The target is a Surface-adhesin protein E-like domain-containing protein from Cyanobacteriota.

Target sequence: MTATRKALYGFLVFFALTLSACAQTTSTPEASGEWIPVGETKDKNIISIDTGKYSKKDKTATVWVRVDYTTQSKPTVNAIQFYGKFDCDRETYQIERKMQLGLQGETLHDEIIKMESQKPPSDSTEGVVLERVCFENKAGNRF

Starting minibinder sequence: DEVYPYDRSRRNPEFRPRIRARIFARRLRLARSPAQADAILRDFEKALRRAMRAAAGASRRRARRLRAVYLYYYRRMVRLYRERLRRLSQ

Here is the predicted structure of the unmutated complex.
Amino acid sequence: MTATRKALYGFLVFFALTLSACAQTTSTPEASGEWIPVGETKDKNIISIDTGKYSKKDKTATVWVRVDYTTQSKPTVNAIQFYGKFDCDRETYQIERKMQLGLQGETLHDEIIKMESQKPPSDSTEGVVLERVCFENKAGNRF
Amino acid sequence: DEVYPYDRSRRNPEFRPRIRARIFARRLRLARSPAQADAILRDFEKALRRAMRAAAGASRRRARRLRAVYLYYYRRMVRLYRERLRRLSQ
Repeated sequence: MTATRKALYGFLVFFALTLSACAQTTSTPEASGEWIPVGETKDKNIISIDTGKYSKKDKTATVWVRVDYTTQSKPTVNAIQFYGKFDCDRETYQIERKMQLGLQGETLHDEIIKMESQKPPSDSTEGVVLERVCFENKAGNRF
Repeated sequence: DEVYPYDRSRRNPEFRPRIRARIFARRLRLARSPAQADAILRDFEKALRRAMRAAAGASRRRARRLRAVYLYYYRRMVRLYRERLRRLSQ
């Protein structure tokens, strides 16, 4: 199992256990659909952020992140989406909500996440997004 | 989970439509019915229309260039859509 697959797989298993323990309502904005691609995995999956619902206040950034599959490995899933809260000073993240989208964009899974802040590896999905939204964001035409 | 960030793609007007076409091409290849393929093509068209609205403030020349690029990828996606419908009918 590749490092990309292993991290994503382990992340999903961990969240499944935590979701069973938490039943909380959180208020997250709906994604705007203004997806800007920011990177791709070794397996050619596309990582995008929703710039229409992006927010950065002081040292905290919040944004929807989407990973679109471009190969065969998940034939019933088009993408996953998660709402991330990024602390730009500590360089940590929390995921507050996670969704799985089917082949027609239908919601297959939609979970509220409660997790402790974590420091992402620099070459992970969360790490690349953290770098982009905290340190590479220039006004106007970046992303 | 080795991720390669995009840097230069911000300056190439064909990059974003190409990425969207890669994503939607997979969806078309996996469509199990004409109705699913129709919905996928409609969603791609909505994404292109949104991109055209976002470019509304650009110069006339730039807007024309962007529209031409997006129409090129729309036509390619229609070809993939027709191919998928043909295979679903076999």

All structures and binding effects described here are computed, not measured.

## Variant 1: D1N, L30E

The starting design is the reference. Its D1 grazes the target's D123 and S124, while L30, in the first helix, rests against the target's P75 and L103. The calculation strongly disfavors the variant and cannot place it reliably. A carboxylate plausibly suits that nonpolar patch poorly, though D1N may contribute.

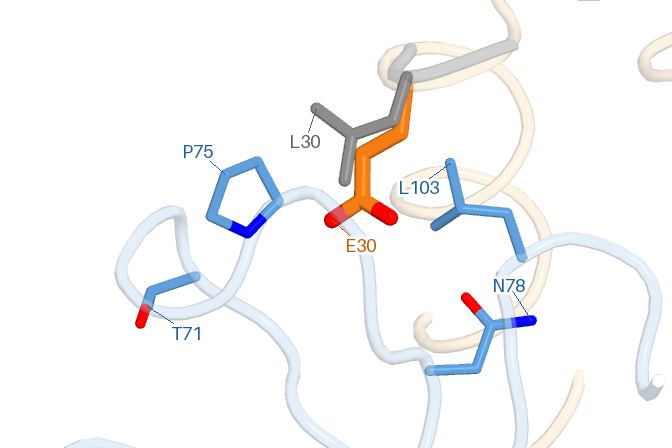
L30E, laid onto the earlier pose near target P75 and L103, with the old side chain gray, the new one orange and target residues blue. These views use one predicted model apiece and draw its polar contacts as dashes; the text goes by what most predictions agree on, which may be fewer bonds.

## Variant 2: E2N, R27T, I40F

E2 shares a backbone hydrogen bond with target K42, R27 forms a salt bridge with target D68, and I40 brushes target L103. This combination is strongly disfavored. The binder shifts, N2 bonds to the backbone of target D123 instead, and F40 lies against D68. Threonine cannot replace the salt bridge, one possible cause.

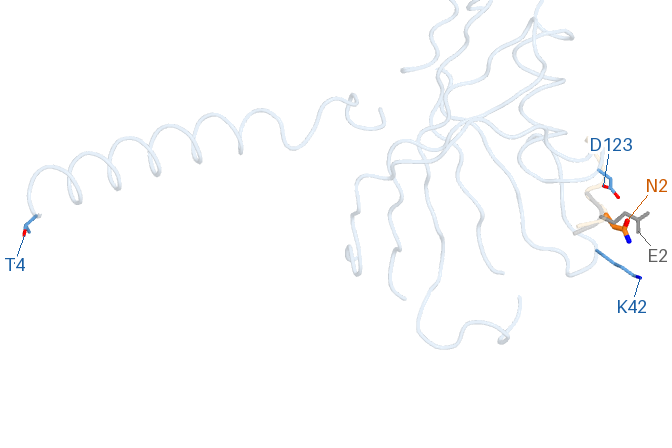
E2N with target T4, K42 and D123.

## Variant 3: R10W, R27L, D43L

Binder R10 has no lasting partner, D43 skims target Q104, and R27 pairs with target D68. Again the calculation comes out strongly against the variant, finding no dependable binding position. Leucine offers D68 no countercharge, but all three mutations trade charge for hydrophobicity, so any could matter.

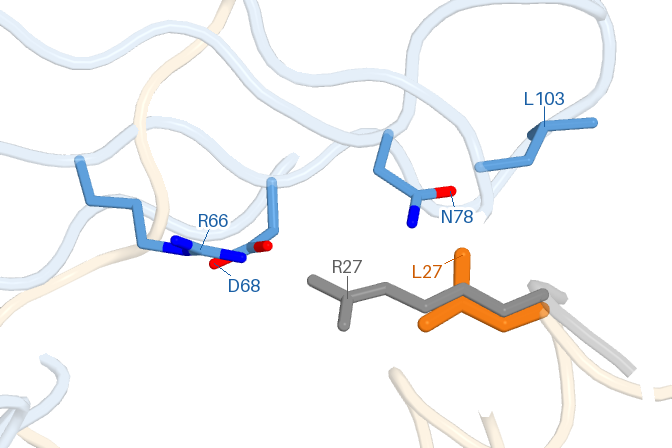
R27L, laid onto the earlier pose, with target R66, D68, N78 and L103.

## Variant 4: Y6H, R22V

Y6 lies along target P37 to E40 and also bonds to target R132 through its backbone. R22 forms a salt bridge with E40. The pair is disfavored. H6 keeps bonds to V38 and E40 but loses P37 and R132, while V22 touches target T70 instead. The smaller ring or the lost charge pairing could be responsible.

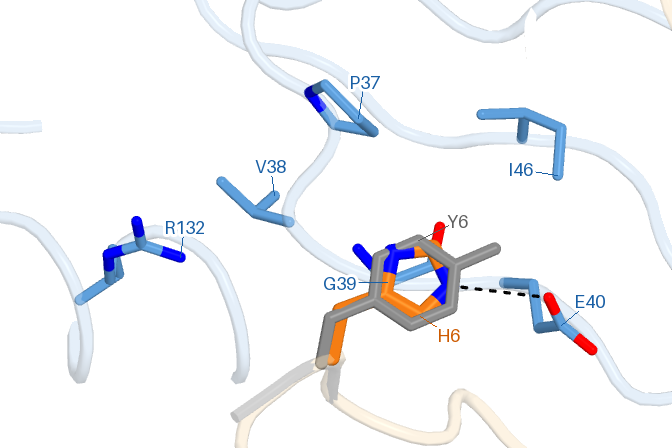
Y6H with target P37 to E40, I46 and R132.

## Variant 5: F15V, R26E, R27N

F15 covers target P37, R26 lies along target Y69 to T71 and bonds to nearby backbone, and R27 pairs with target D68. The variant is strongly disfavored, with no trustworthy placement. Replacing two arginines with an acid and an amide near D68 may be electrostatically costly, and valine offers P37 less surface.

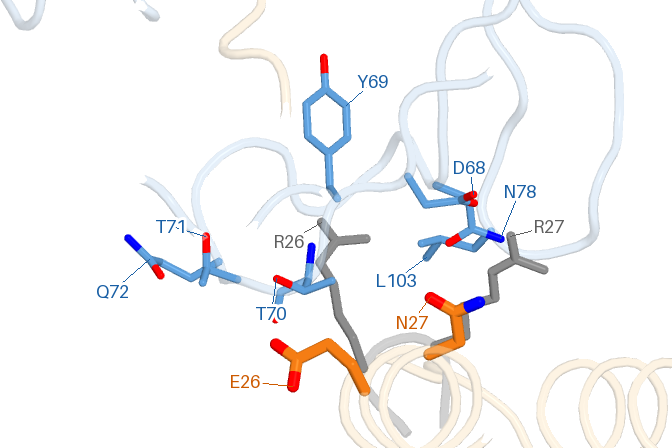
R26E and R27N, laid onto the earlier pose, with target D68 to Q72, N78 and L103.

## Variant 6: D1E, R20S, R27Q

D1 lightly contacts target D123 and S124, R20 bonds to the backbone of target W35, and R27 pairs with target D68. The calculation strongly disfavors these mutations. E1 finds hydrogen bonds to target T41 and N45, but S20 and Q27 retain only glancing contacts. Every R27 replacement so far accompanies a large setback, suggesting that its salt bridge matters, although none is tested alone.

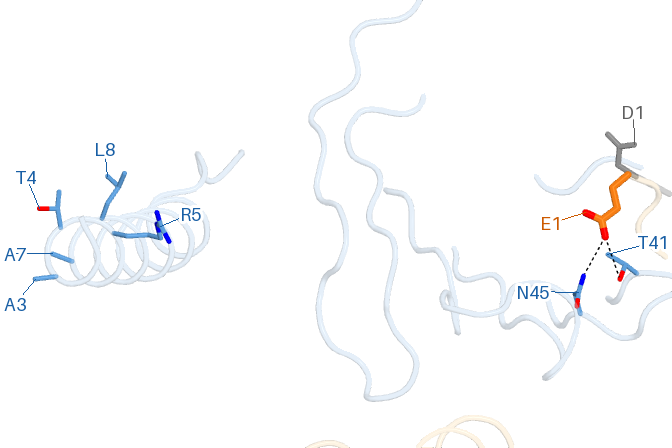
D1E with target T41 and N45 and residues near the target's N-terminus.

## Variant 7: Y4R, R26N

Y4, in the binder's short strand, pairs with the backbone of target E40 and leans on target K42. R26 bonds to the backbone of target T71, K74 and V77. This variant is strongly favored and becomes the reference, carrying both mutations forward.

R4 keeps the backbone pairing and adds a salt bridge with E40. N26 bonds to the target's Q72 and Y69 backbone and sits against T70, while binder R29 gains a bond to the Q72 backbone. A compact amide may let the helix settle better against this polar loop, but the two mutations' contributions cannot be separated.

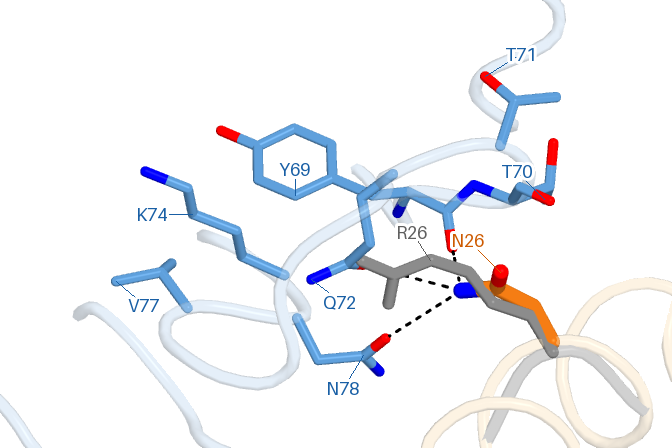
R26N with target Y69 to Q72, K74, V77 and N78.

## Variant 8: R16E, R32Q, A54R

R16 touches target I36 and P37, R32 touches target P75, and A54, in the second helix, has no steady partner. The calculation favors the variant, and all three mutations pass into the new reference.

E16 and Q32 keep their proline contacts. R54 reaches the target, forming a salt bridge with E34, bonding to the W35 backbone and lying against I36. Binder R20 also gains target S48 and D68. These added polar contacts are a likely source of the gain.

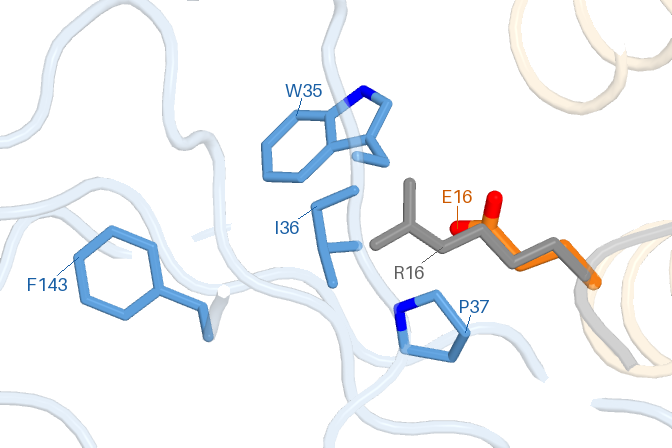
R16E with target W35, I36, P37 and F143.

## Variant 9: R8G, F15I, L80I

R8 rests against target R132 and E136, F15 covers target P37, and L80 makes no regular target contact. The set is disfavored. G8 keeps only faint contact, I15 leaves P37, and I80 remains unengaged. Binder R20 also loses its bridge to target D68. Reduced coverage at positions 8 and 15 probably contributes.

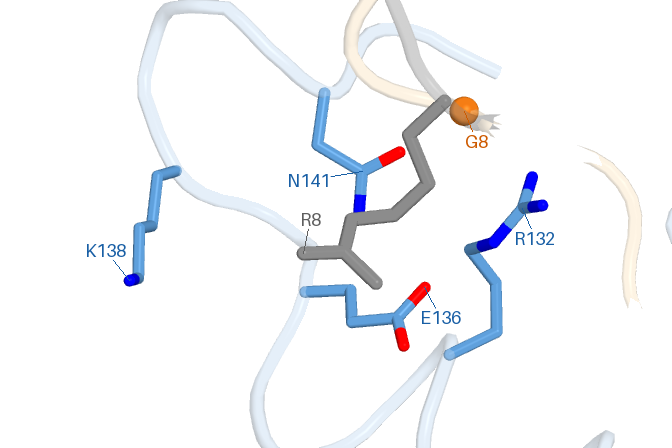
R8G with target R132, E136, K138 and N141.

## Variant 10: R4K, S9H

R4 holds target E40 by both backbone pairing and a salt bridge, and S9 grazes target N141. The calculation has essentially no preference, so the reference stays. K4 keeps only the backbone bond, and H9 finds no partner. The salt bridge at position 4 therefore appears dispensable here.

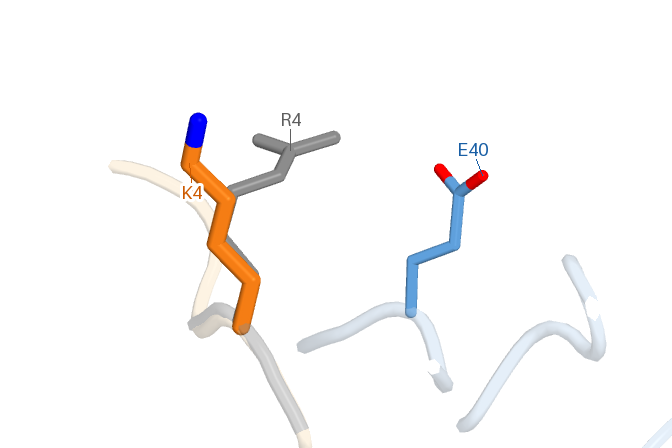
R4K with target E40.

## Variant 11: E2N, I19W

E2 bonds to the backbone of target K42 and sits near the like-charged target D123. I19 nestles against target P37 and I46. Together the mutations are disfavored. As in variant 2, N2 switches from K42 to D123. W19 keeps both hydrophobic partners, but binder V3, R8 and E16 lose contacts. The altered backbone pairing or the bulky indole may disturb the fit.

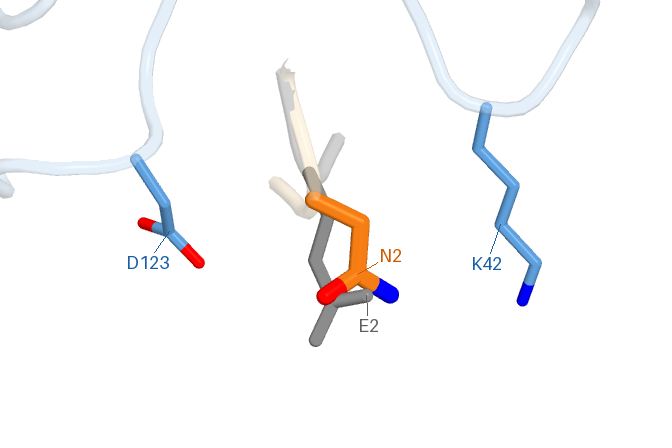
E2N with target K42 and D123.

## Variant 12: Y6R, R29H

Y6 spans target P37 to E40, and R29 bonds to the backbone of target Q72. The calculation weighs strongly against this variant. R6 only skims target V38 and R132, H29 disengages, and the neighboring binder residues V3, R4 and R8 lose contacts. With variant 4, this suggests that tyrosine's broad ring helps seat the N-terminal segment.

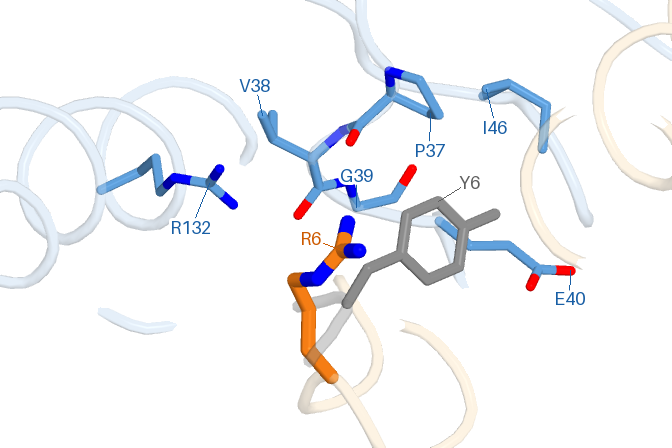
Y6R with target P37 to E40, I46 and R132.

## Variant 13: V3R, R4F, I19M

V3 sits among target G39, T41, I47, S124 and V128 and bonds to the D123 backbone. R4 pairs with target E40, and I19 touches target P37 and I46. The variant is disfavored. M19 keeps its partners, but the pose changes: R3 forms salt bridges with target E91 and E131, F4 meets E131, and backbone bonds to target V38, E40 and K42 disappear. Arginine is probably too long and polar for the valine's site.

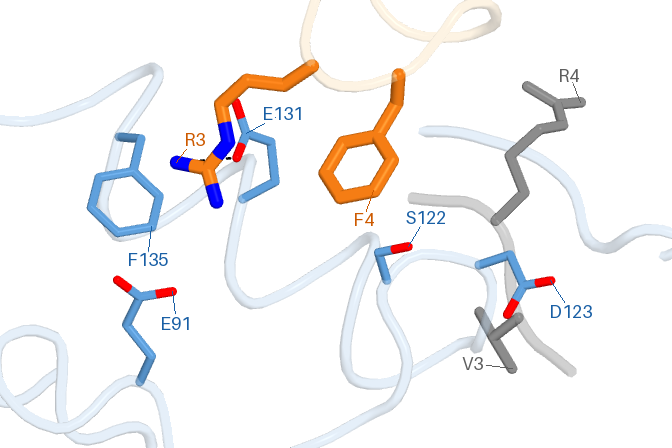
V3R and R4F, with the old binder laid onto the new pose, near target E91, D123, E131 and F135.

## Variant 14: D1Y, I23N

Binder D1 lies near the like-charged target D43, and I23 rests on target I46 and D68. The calculation strongly disfavors the pair. Y1 makes only slight contact, N23 has no steady partner, and binder N26 loses its bonds to target Y69 and Q72. Removing a hydrophobic support may loosen the first helix.

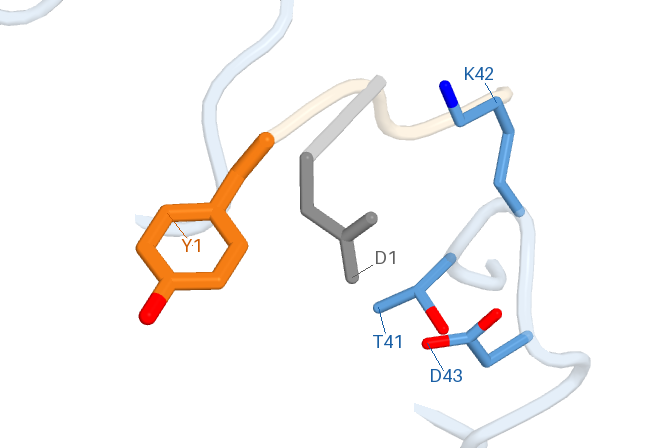
D1Y with target T41, K42 and D43.

## Variant 15: D43P, R50A

In the binder's second helix, D43 brushes target Q104, while R50 bonds to the backbone of target G33 and pairs with target E34. These mutations are disfavored. Neither new residue engages the target, and binder R20 and R54 lose their salt bridges too. Alanine gives up the charge pairing, and proline may distort the helix.

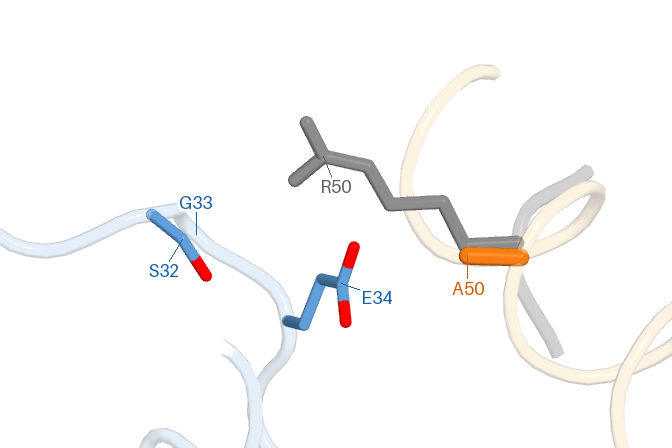
R50A with target S32, G33 and E34.

## Variant 16: V3L, R8G, R50K

V3 sits by target I47 and V128, R8 against target R132 and E136, and R50 at target G33 and E34. The combination is strongly disfavored. L3 still touches V128 but loses I47 and the backbone bond to target D123. G8 makes no contact, and K50 only grazes E34. Hydrophobicity and charge alone seem insufficient at positions 3 and 50, although R8G clouds that inference.

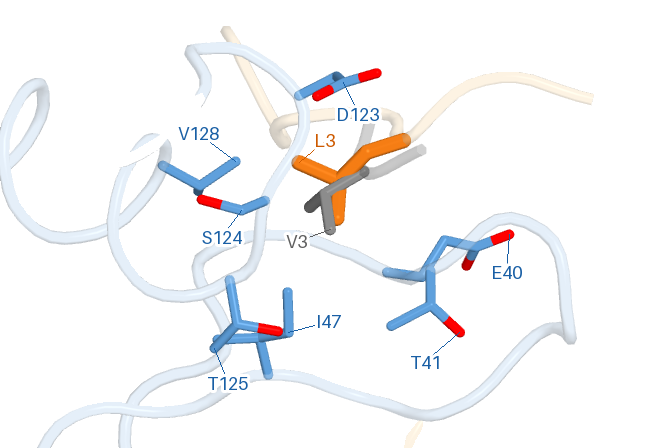
V3L with target E40, T41, I47, D123 to T125 and V128.

## Variant 17: R11N, R29T

R11 skims target N141, and R29 bonds to the backbone of target Q72. The variant is neither favored nor disfavored, and the reference stands. Both new residues lack steady partners, while binder N26 trades its earlier bonds for one to the Q72 backbone. R29 thus looks dispensable, which points toward Y6R as the larger problem in variant 12.

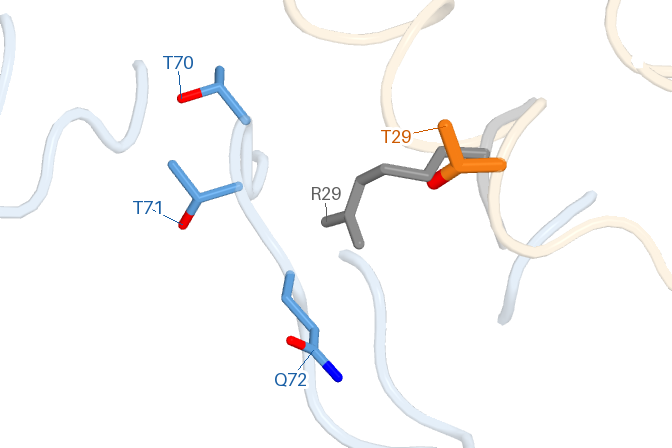
R29T with target T70, T71 and Q72.

## What the target wants

The best design is variant 8, which carries Y4R, R16E, R26N, R32Q and A54R. The calculation strongly favors it over the start and models its interface with confidence.

Final sequence: DEVRPYDRSRRNPEFEPRIRARIFANRLRLAQSPAQADAILRDFEKALRRAMRRAAGASRRRARRLRAVYLYYYRRMVRLYRERLRRLSQ

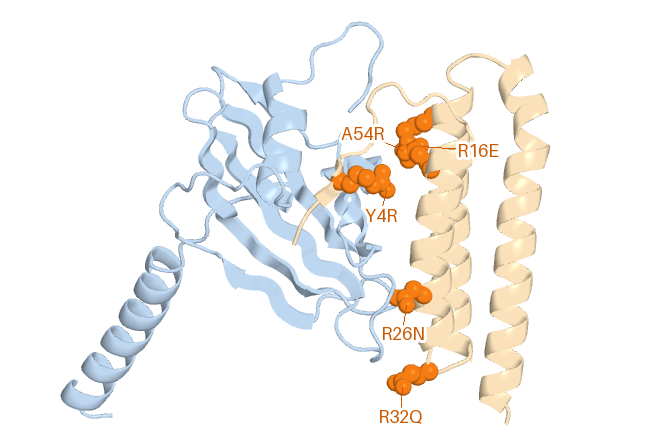
The final complex, with the target pale blue, the binder pale orange and side chains that differ from the start as orange spheres.

Because mutations always come in groups, preferences at single positions remain inferences. The predictions favor an N-terminal segment whose backbone pairs with target V38, E40, K42 and D123, with a compact valine at binder position 3 and tyrosine at 6. Arginine and lysine serve about equally at 4.

Along the first helix, they favor hydrophobic F15, I19 and I23 over the target's P37 and I46, and L30 against its P75 and L103. A small amide at 26 suits the target's Y69 to Q72 loop. Arginines meet the target's acids: R22 at E40, R20 and R27 at D68, and R50 and R54 at E34. Binder positions 9, 11 and 29 appear tolerant.

The predictions argue against larger side chains at 3, glycine at 8, polar or charged replacements at 23 and 30, proline in the second helix, and giving up Y6, R27 or R50.